Interviewer: The target is the Sushi domain of the inactive serine protease PAMR1 from Xenopus tropicalis. Its site is a short strand and the surrounding loops, and the binder is a helical minibinder of 88 residues.

Target sequence: KSCKDPGAPMNGYRKLPDGAGLSLANHIKVGFKIHYFCNNSYVLSGNQERACLQGAQWSGKQPVCIK

Starting binder: SMEDLVFQIQGNLENFLRVVKEISPGDKRKIKRVEKLILKLAKYAEKADGRRFFRNLGKLARYAKSPQAREIVRQIAEAMEELLRLAQ

Predicted complex (target, then binder):
Amino acid sequence: KSCKDPGAPMNGYRKLPDGAGLSLANHIKVGFKIHYFCNNSYVLSGNQERACLQGAQWSGKQPVCIK
Amino acid sequence: SMEDLVFQIQGNLENFLRVVKEISPGDKRKIKRVEKLILKLAKYAEKADGRRFFRNLGKLARYAKSPQAREIVRQIAEAMEELLRLAQ
Repeated sequence: KSCKDPGAPMNGYRKLPDGAGLSLANHIKVGFKIHYFCNNSYVLSGNQERACLQGAQWSGKQPVCIK
Repeated sequence: SMEDLVFQIQGNLENFLRVVKEISPGDKRKIKRVEKLILKLAKYAEKADGRRFFRNLGKLARYAKSPQAREIVRQIAEAMEELLRLAQ
């Protein structure tokens, strides 16, 4: 089972567990995490990481990058 | 680092596509064209190929119809310029 890659936040990016960068149709397996970062001059608001949980749902919500 | 800049460029390319899909959700031809451009841009960023990168970024910029989309393009250009500076 897997979660659909939620993609990068606006004004930011995320790093995938296996180092992959761009994906238009990626899925991430249950038990793995993604980490969020913001572009220069933006500050991350929210959780920096989300895990793909049992039931193929992401923990938390995608964080936002605020100036 | 150069790796972080490639991640930043690729994430911004994905965000650009998301904005285009939000603005033109039924325009499958436009969406497919934008998808092809972002795949090329990601490849040229990984190769540090500035000439091909900026040529294709110019094409992508034609689809930037909002201040949000234009800001994404600016951030992509800035990150690529820094990447090329580090790669020389």

How do they meet?

Designer: Binder helix 1 lies along the target strand from G12 to K15 and its adjoining loops. Helix 2 meets target L22 and L24, while helix 4 reaches target M10, N11 and N39. All structures and outcomes here are computational estimates, not measurements.

Interviewer: The first candidate makes the substitution Q8E in binder helix 1. What happens?

Designer: It is predicted to be tolerated, without gain, so the parent sequence, our best design so far, stays. Glutamine rests against target Y13 and N39, whereas glutamate hydrogen-bonds to N39. The pose shifts, and binder D4 trades its salt bridge with target K15 for a hydrogen bond to Y13. These changes may cancel out.

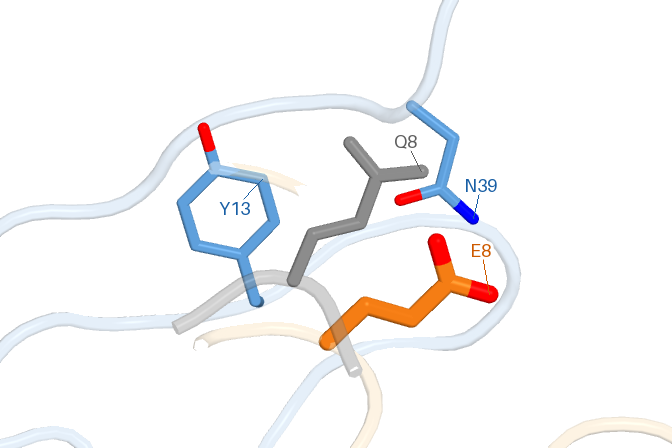
Q8E beside target Y13 and N39, with the old side chain gray, the new one orange and target residues blue. Each close-up shows one of several predicted models, with close polar atoms joined by dashes; some don't hold up in repeat predictions, and the text doesn't count them.

Interviewer: What about G11D, N15Y and R18W together, along helix 1?

Designer: The calculation strongly disfavors them. In the parent sequence, binder G11 grazes target A8, G12 and Y13, while binder N15 and R18 hydrogen-bond to the target backbone at P9 and A8, respectively. The candidate has no reliable pose. Crowding is plausible, but no single substitution can be blamed.

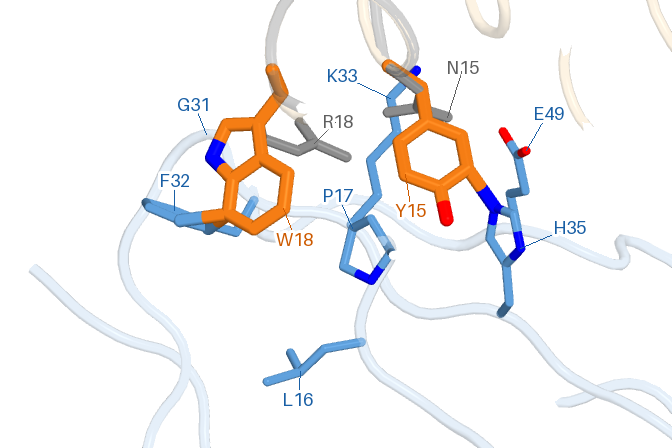
N15Y and R18W, with the old binder laid onto the new pose, near target L16, P17, F32 and H35.

Interviewer: And Q10N, on the same helix?

Designer: It is far superior by the score and becomes the parent sequence. Glutamine lies against target G21 and L22. Asparagine, a methylene shorter, keeps L22 and hydrogen-bonds to the backbone of target A20, which binder V6 now touches too. The shorter amide seems to have the reach this loop needs.

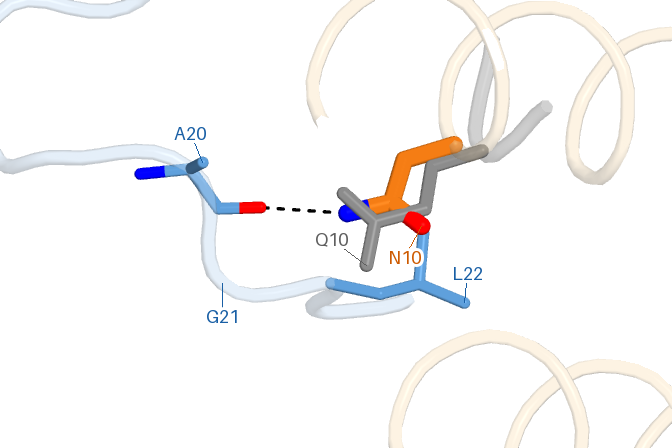
Q10N with target A20, G21 and L22.

Interviewer: How does N10L fare there?

Designer: It is predicted to be very damaging. Leucine touches target G21 and L22, but its side chain cannot hydrogen-bond to A20, and binder V6 loses that alanine as well. Nonpolar contact apparently cannot replace the amide's bond.

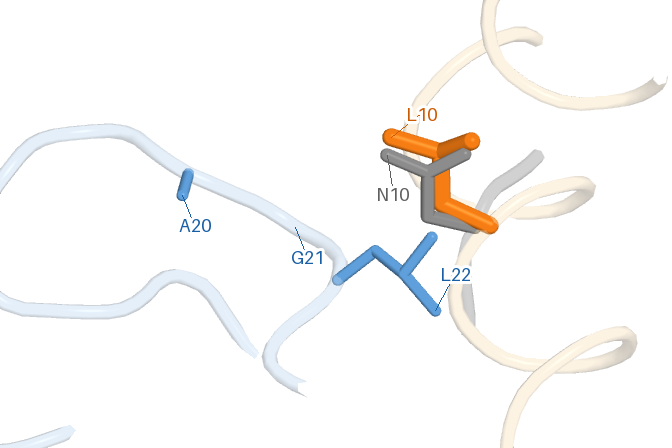
N10L with target A20, G21 and L22.

Interviewer: What does F7Y do, a turn earlier in helix 1?

Designer: It comes out far inferior by the score. Phenylalanine sits among target Y13, K15, L16, G19 and A20. Tyrosine keeps most of that and adds hydrogen bonds to the backbone of L16, G19 and A20. Packing is lost between binder D4 and target K15, and between binder E35 and target L24, but the contacts do not clearly explain so large a drop.

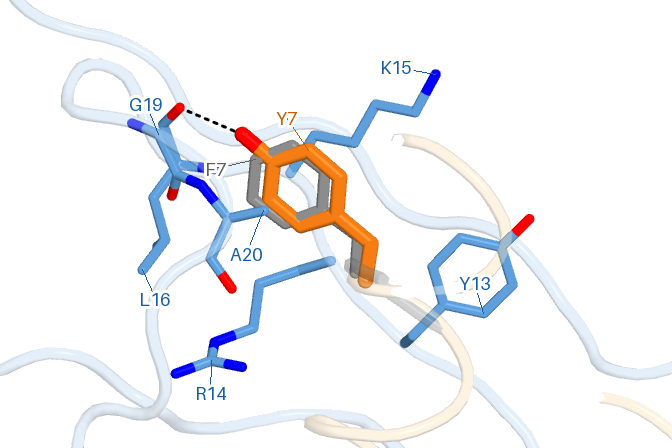
F7Y among target Y13, K15, L16, G19 and A20.

Interviewer: And R18K, toward the far end of that helix?

Designer: The calculation favors it, and it joins N10 in the parent sequence. Arginine's hydrogen bond to the backbone of target A8 gives way to lysine lying against target M10. The charge is unchanged, so the benefit may come from lysine's aliphatic stem meeting the methionine.

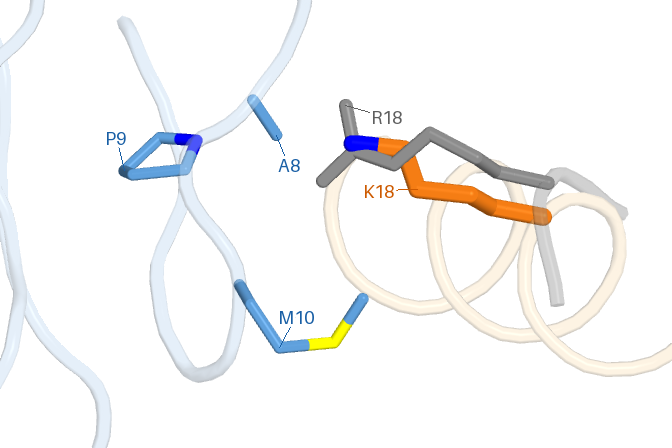
R18K beside target A8, P9 and M10.

Interviewer: Over in helix 4, what about I72F?

Designer: The score is essentially unchanged, so isoleucine stays. It only brushes target M10, while the larger phenylalanine makes fuller contact. Binder K18 gains a hydrogen bond to the target backbone at A8, but binder N15 loses its bond at G12, perhaps offsetting any benefit.

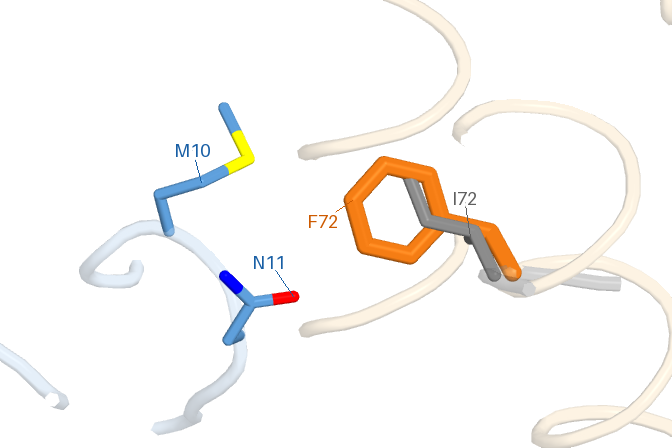
I72F beside target M10 and N11.

Interviewer: And Q75R, a turn further along?

Designer: That is disfavored by the calculation. Arginine keeps glutamine's contact with target N39 and adds a hydrogen bond to the N40 backbone. However, binder N15, K18 and I38 lose their respective contacts with target G12, M10 and L22, which may outweigh the local gain.

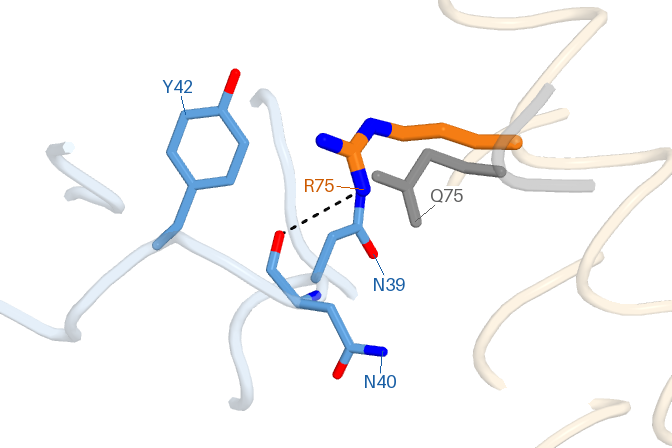
Q75R with target N39, N40 and Y42.

Interviewer: Suppose helix 1 takes V6Y, F7V and N10W at once.

Designer: The combination is predicted to be highly damaging. All three original residues touch target A20, and none of their replacements does. Tyrosine lies on target L22, valine on Y13 and K15, and tryptophan along L22 to L24. Binder D4 also loses its salt bridge. Redistributing the bulk seems to release the loop around target A20, though individual effects cannot be separated.

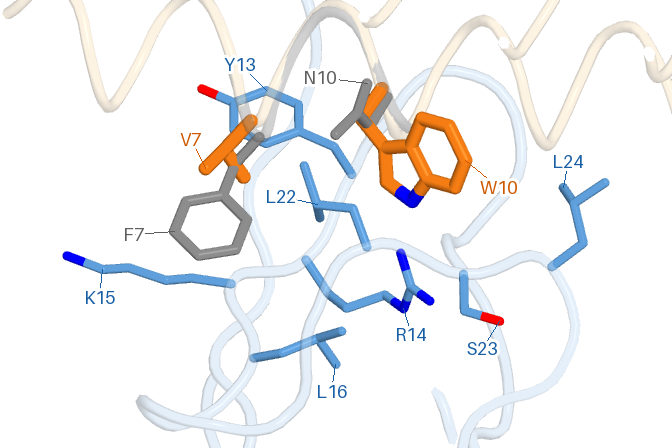
F7V and N10W with target Y13, K15, L22, S23 and L24.

Interviewer: What about F7Y alone, now that the parent sequence carries K18?

Designer: It is inferior by the score. The hydroxyl again lets the side chain bond to the target backbone at L16, G19 and A20. Meanwhile binder K18 leaves target M10, and binder R74 approaches the like-charged target K67. Those new bonds may not repay the cost of stripping water from a hydroxyl.

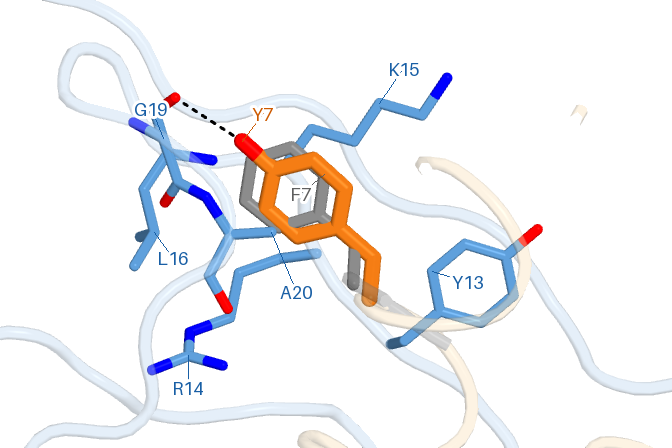
F7Y with target Y13, K15, L16, G19 and A20.

Interviewer: And F7N at that position?

Designer: The calculation heavily disfavors it. Phenylalanine spans target K15, L16, G19 and A20, whereas the small, polar asparagine meets only Y13. Binder D4 and V6 lose target K15 and A20 too, suggesting that the ring helps seat this end of the helix.

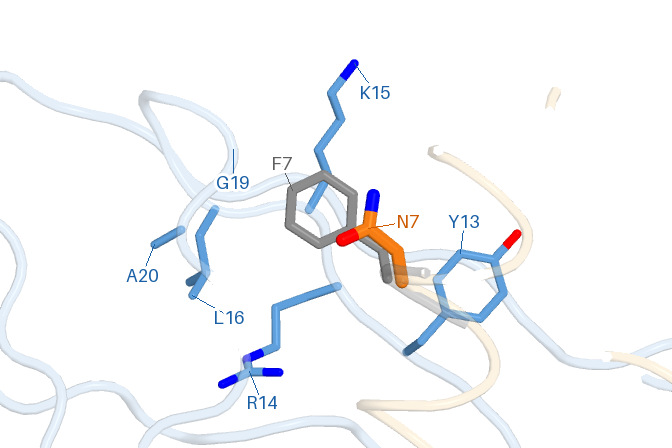
F7N with target Y13, K15, L16, G19 and A20.

Interviewer: How do E3K, F7Y and N10L behave together in helix 1?

Designer: They are far inferior by the score. Binder E3 only skims target G19 and A20, and lysine instead forms a salt bridge with target D18. But tyrosine touches just target Y13 and K15, and leucine keeps L22 without the bond to A20. The new charge pair apparently cannot make up for the lost loop contacts.

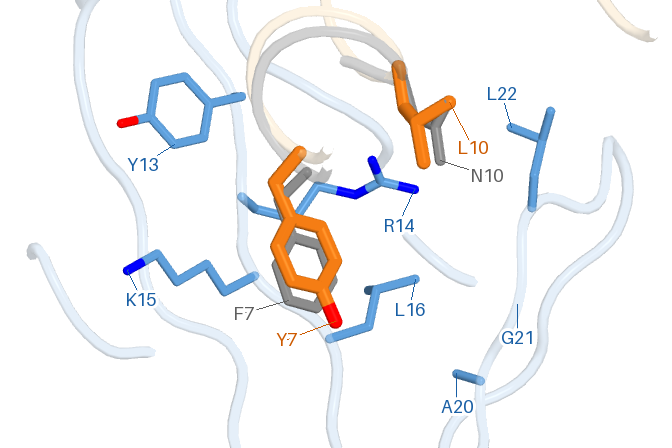
F7Y and N10L with target Y13, K15, A20 and L22.

Interviewer: What happens with N10A by itself?

Designer: It is predicted to be severely damaging. Alanine still touches target L22 but gives up the hydrogen bond to A20. Since both alanine and leucine fare badly, the missing amide is a likelier cause than size alone.

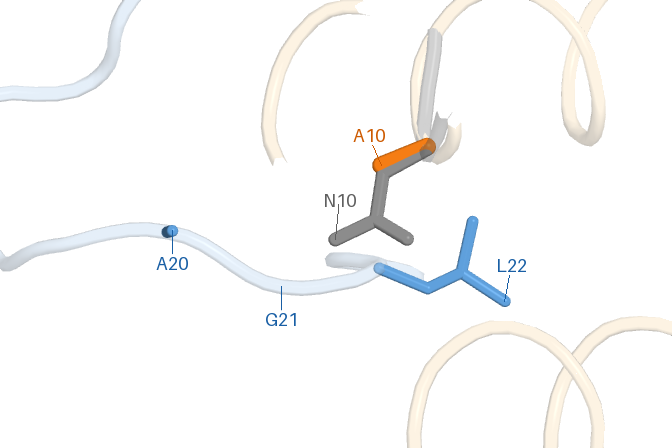
N10A beside target A20, G21 and L22.

Interviewer: And N10D?

Designer: It is strongly disfavored by the calculation. Aspartate resembles asparagine in shape, but its charged side chain cannot donate a hydrogen bond. It forms a salt bridge with target R14 in place of the A20 bond, and binder V6 and F7 both lose A20. That points to a need for a donor here.

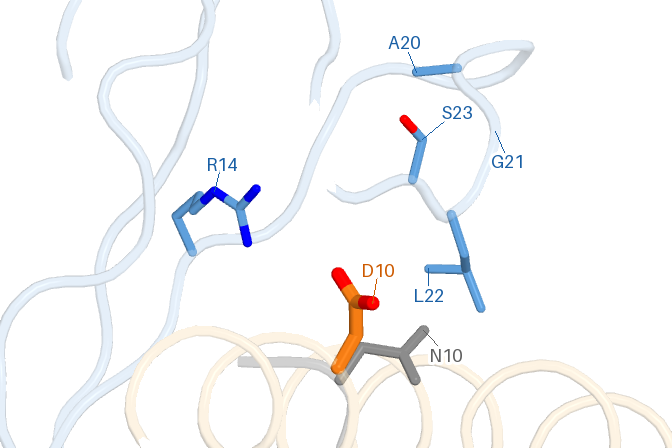
N10D with target R14, A20 and L22.

Interviewer: Take F7Y and N12D in helix 1, with L39E in helix 2.

Designer: By the score, that candidate is far inferior. Tyrosine adds its bonds to the target backbone, and aspartate preserves asparagine's hydrogen bond to target N39. Binder L39 touches target L22 and L24, but glutamate retains only L24. A charge beside those leucines is plausibly costly, although its effect is not isolated.

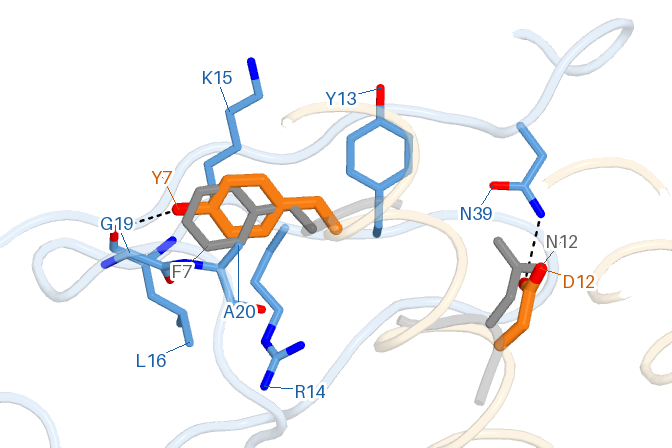
F7Y and N12D with target Y13, K15, G19, A20 and N39.

Interviewer: What does Q8E do in the current parent sequence?

Designer: It is neutral in the calculation and is not kept. Glutamine and glutamate both rest on target Y13. As before, this position seems indifferent to the choice of amide or acid.

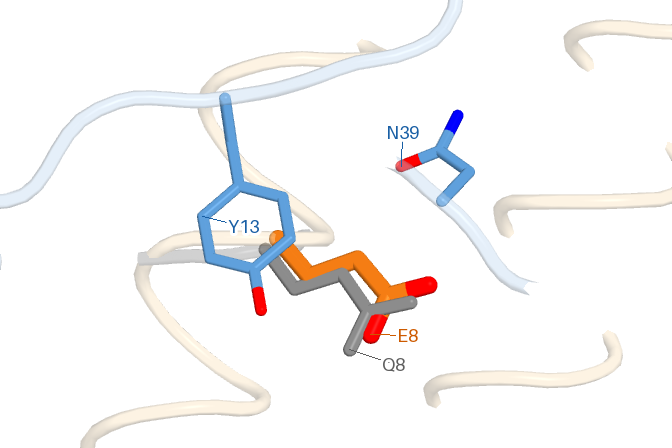
Q8E with target Y13 and N39.

Interviewer: And G11I, in the middle of helix 1?

Designer: It is predicted to be very damaging. Glycine lies close to target A8, G12 and Y13, and with isoleucine the binder cannot be placed reliably. The candidate containing G11D behaves likewise, so there is probably little room for a side chain where helix meets strand.

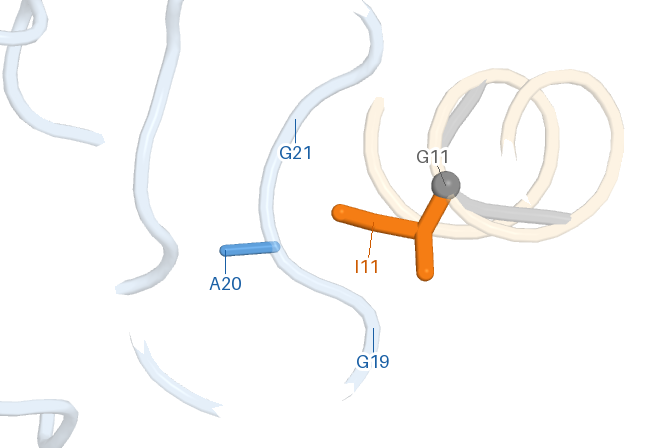
G11I, with the old binder laid onto the new pose, near target G19, A20 and G21.

Interviewer: What about F7K and N10L in helix 1, plus Q68E in helix 4?

Designer: The calculation strongly disfavors the set, and no dependable pose emerges. It removes both the ring beside target K15 and the amide bonded to target A20, whereas binder Q68 only grazes target M10. N10L is damaging alone in an earlier parent sequence, but each substitution's share here is unknown.

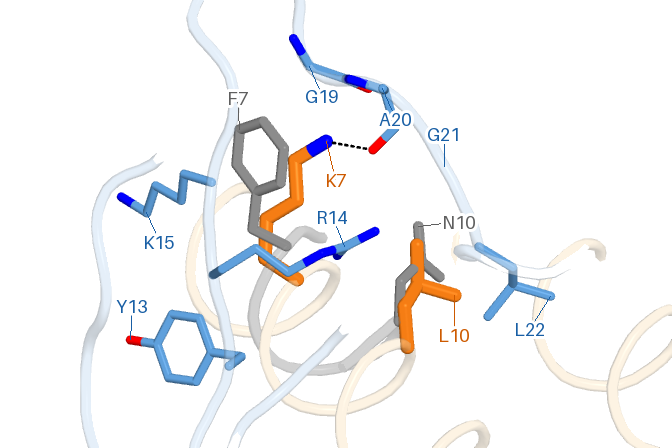
F7K and N10L with target Y13, K15, A20 and L22.

Interviewer: And F7Y in helix 1, L39F in helix 2 and Q75Y in helix 4?

Designer: Together they are predicted to be advantageous, and all are kept. Binder Y7 adds hydrogen bonds to the target backbone at L16 and G19. Binder F39 covers target L22 and L24, like the leucine it replaces. Binder Y75 extends from target N39 to N40 and Y42, bonding to the N40 backbone. Nearby, binder E71 gains a hydrogen bond to target Y42 and a salt bridge with K67. Since F7Y alone is disfavored, the benefit may come from the other substitutions or from their interplay, but none can be credited individually.

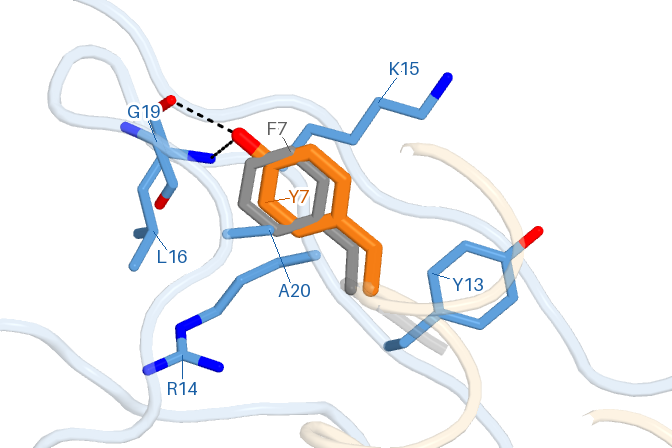
F7Y amid target Y13, K15, L16, G19 and A20.

Interviewer: Which design is best overall?

Designer: That last candidate, which carries F7Y, Q10N, R18K, L39F and Q75Y. It is far superior to the start by the score, and its interface is predicted with confidence.

Final binder: SMEDLVYQINGNLENFLKVVKEISPGDKRKIKRVEKLIFKLAKYAEKADGRRFFRNLGKLARYAKSPQAREIVRYIAEAMEELLRLAQ

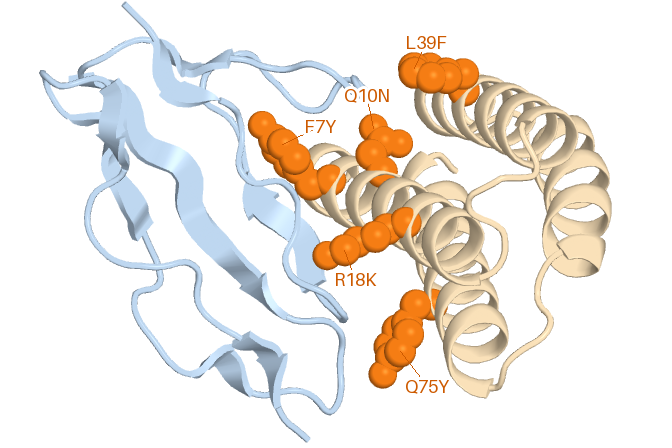
The whole final complex, with the target pale blue, the binder pale orange and side chains that differ from the start as orange spheres.

Interviewer: So what does this target want from a binder?

Designer: The predictions favor a helix lying close against the target strand, with glycine at binder position 11 and asparagine at 10 to bond with the backbone of target A20. Position 7 needs an aromatic ring. Phenylalanine is preferred in direct comparisons, and tyrosine is favored only in company with binder F39 and Y75. Lysine is preferred to arginine at 18, beside target M10.

Around that core, the favored design keeps salt bridges from binder D4 and E14 to target K15 and R14. It covers target L22 and L24 with a nonpolar side chain at position 39, and reaches target Y42 with binder E71 and Y75.

The predictions argue against bulk at binder position 11, losing the ring at 7, replacing asparagine at 10 even with a close relative, and arginine at 75. They also suggest judging a new hydrogen bond or salt bridge by what the rest of the interface gives up to make it.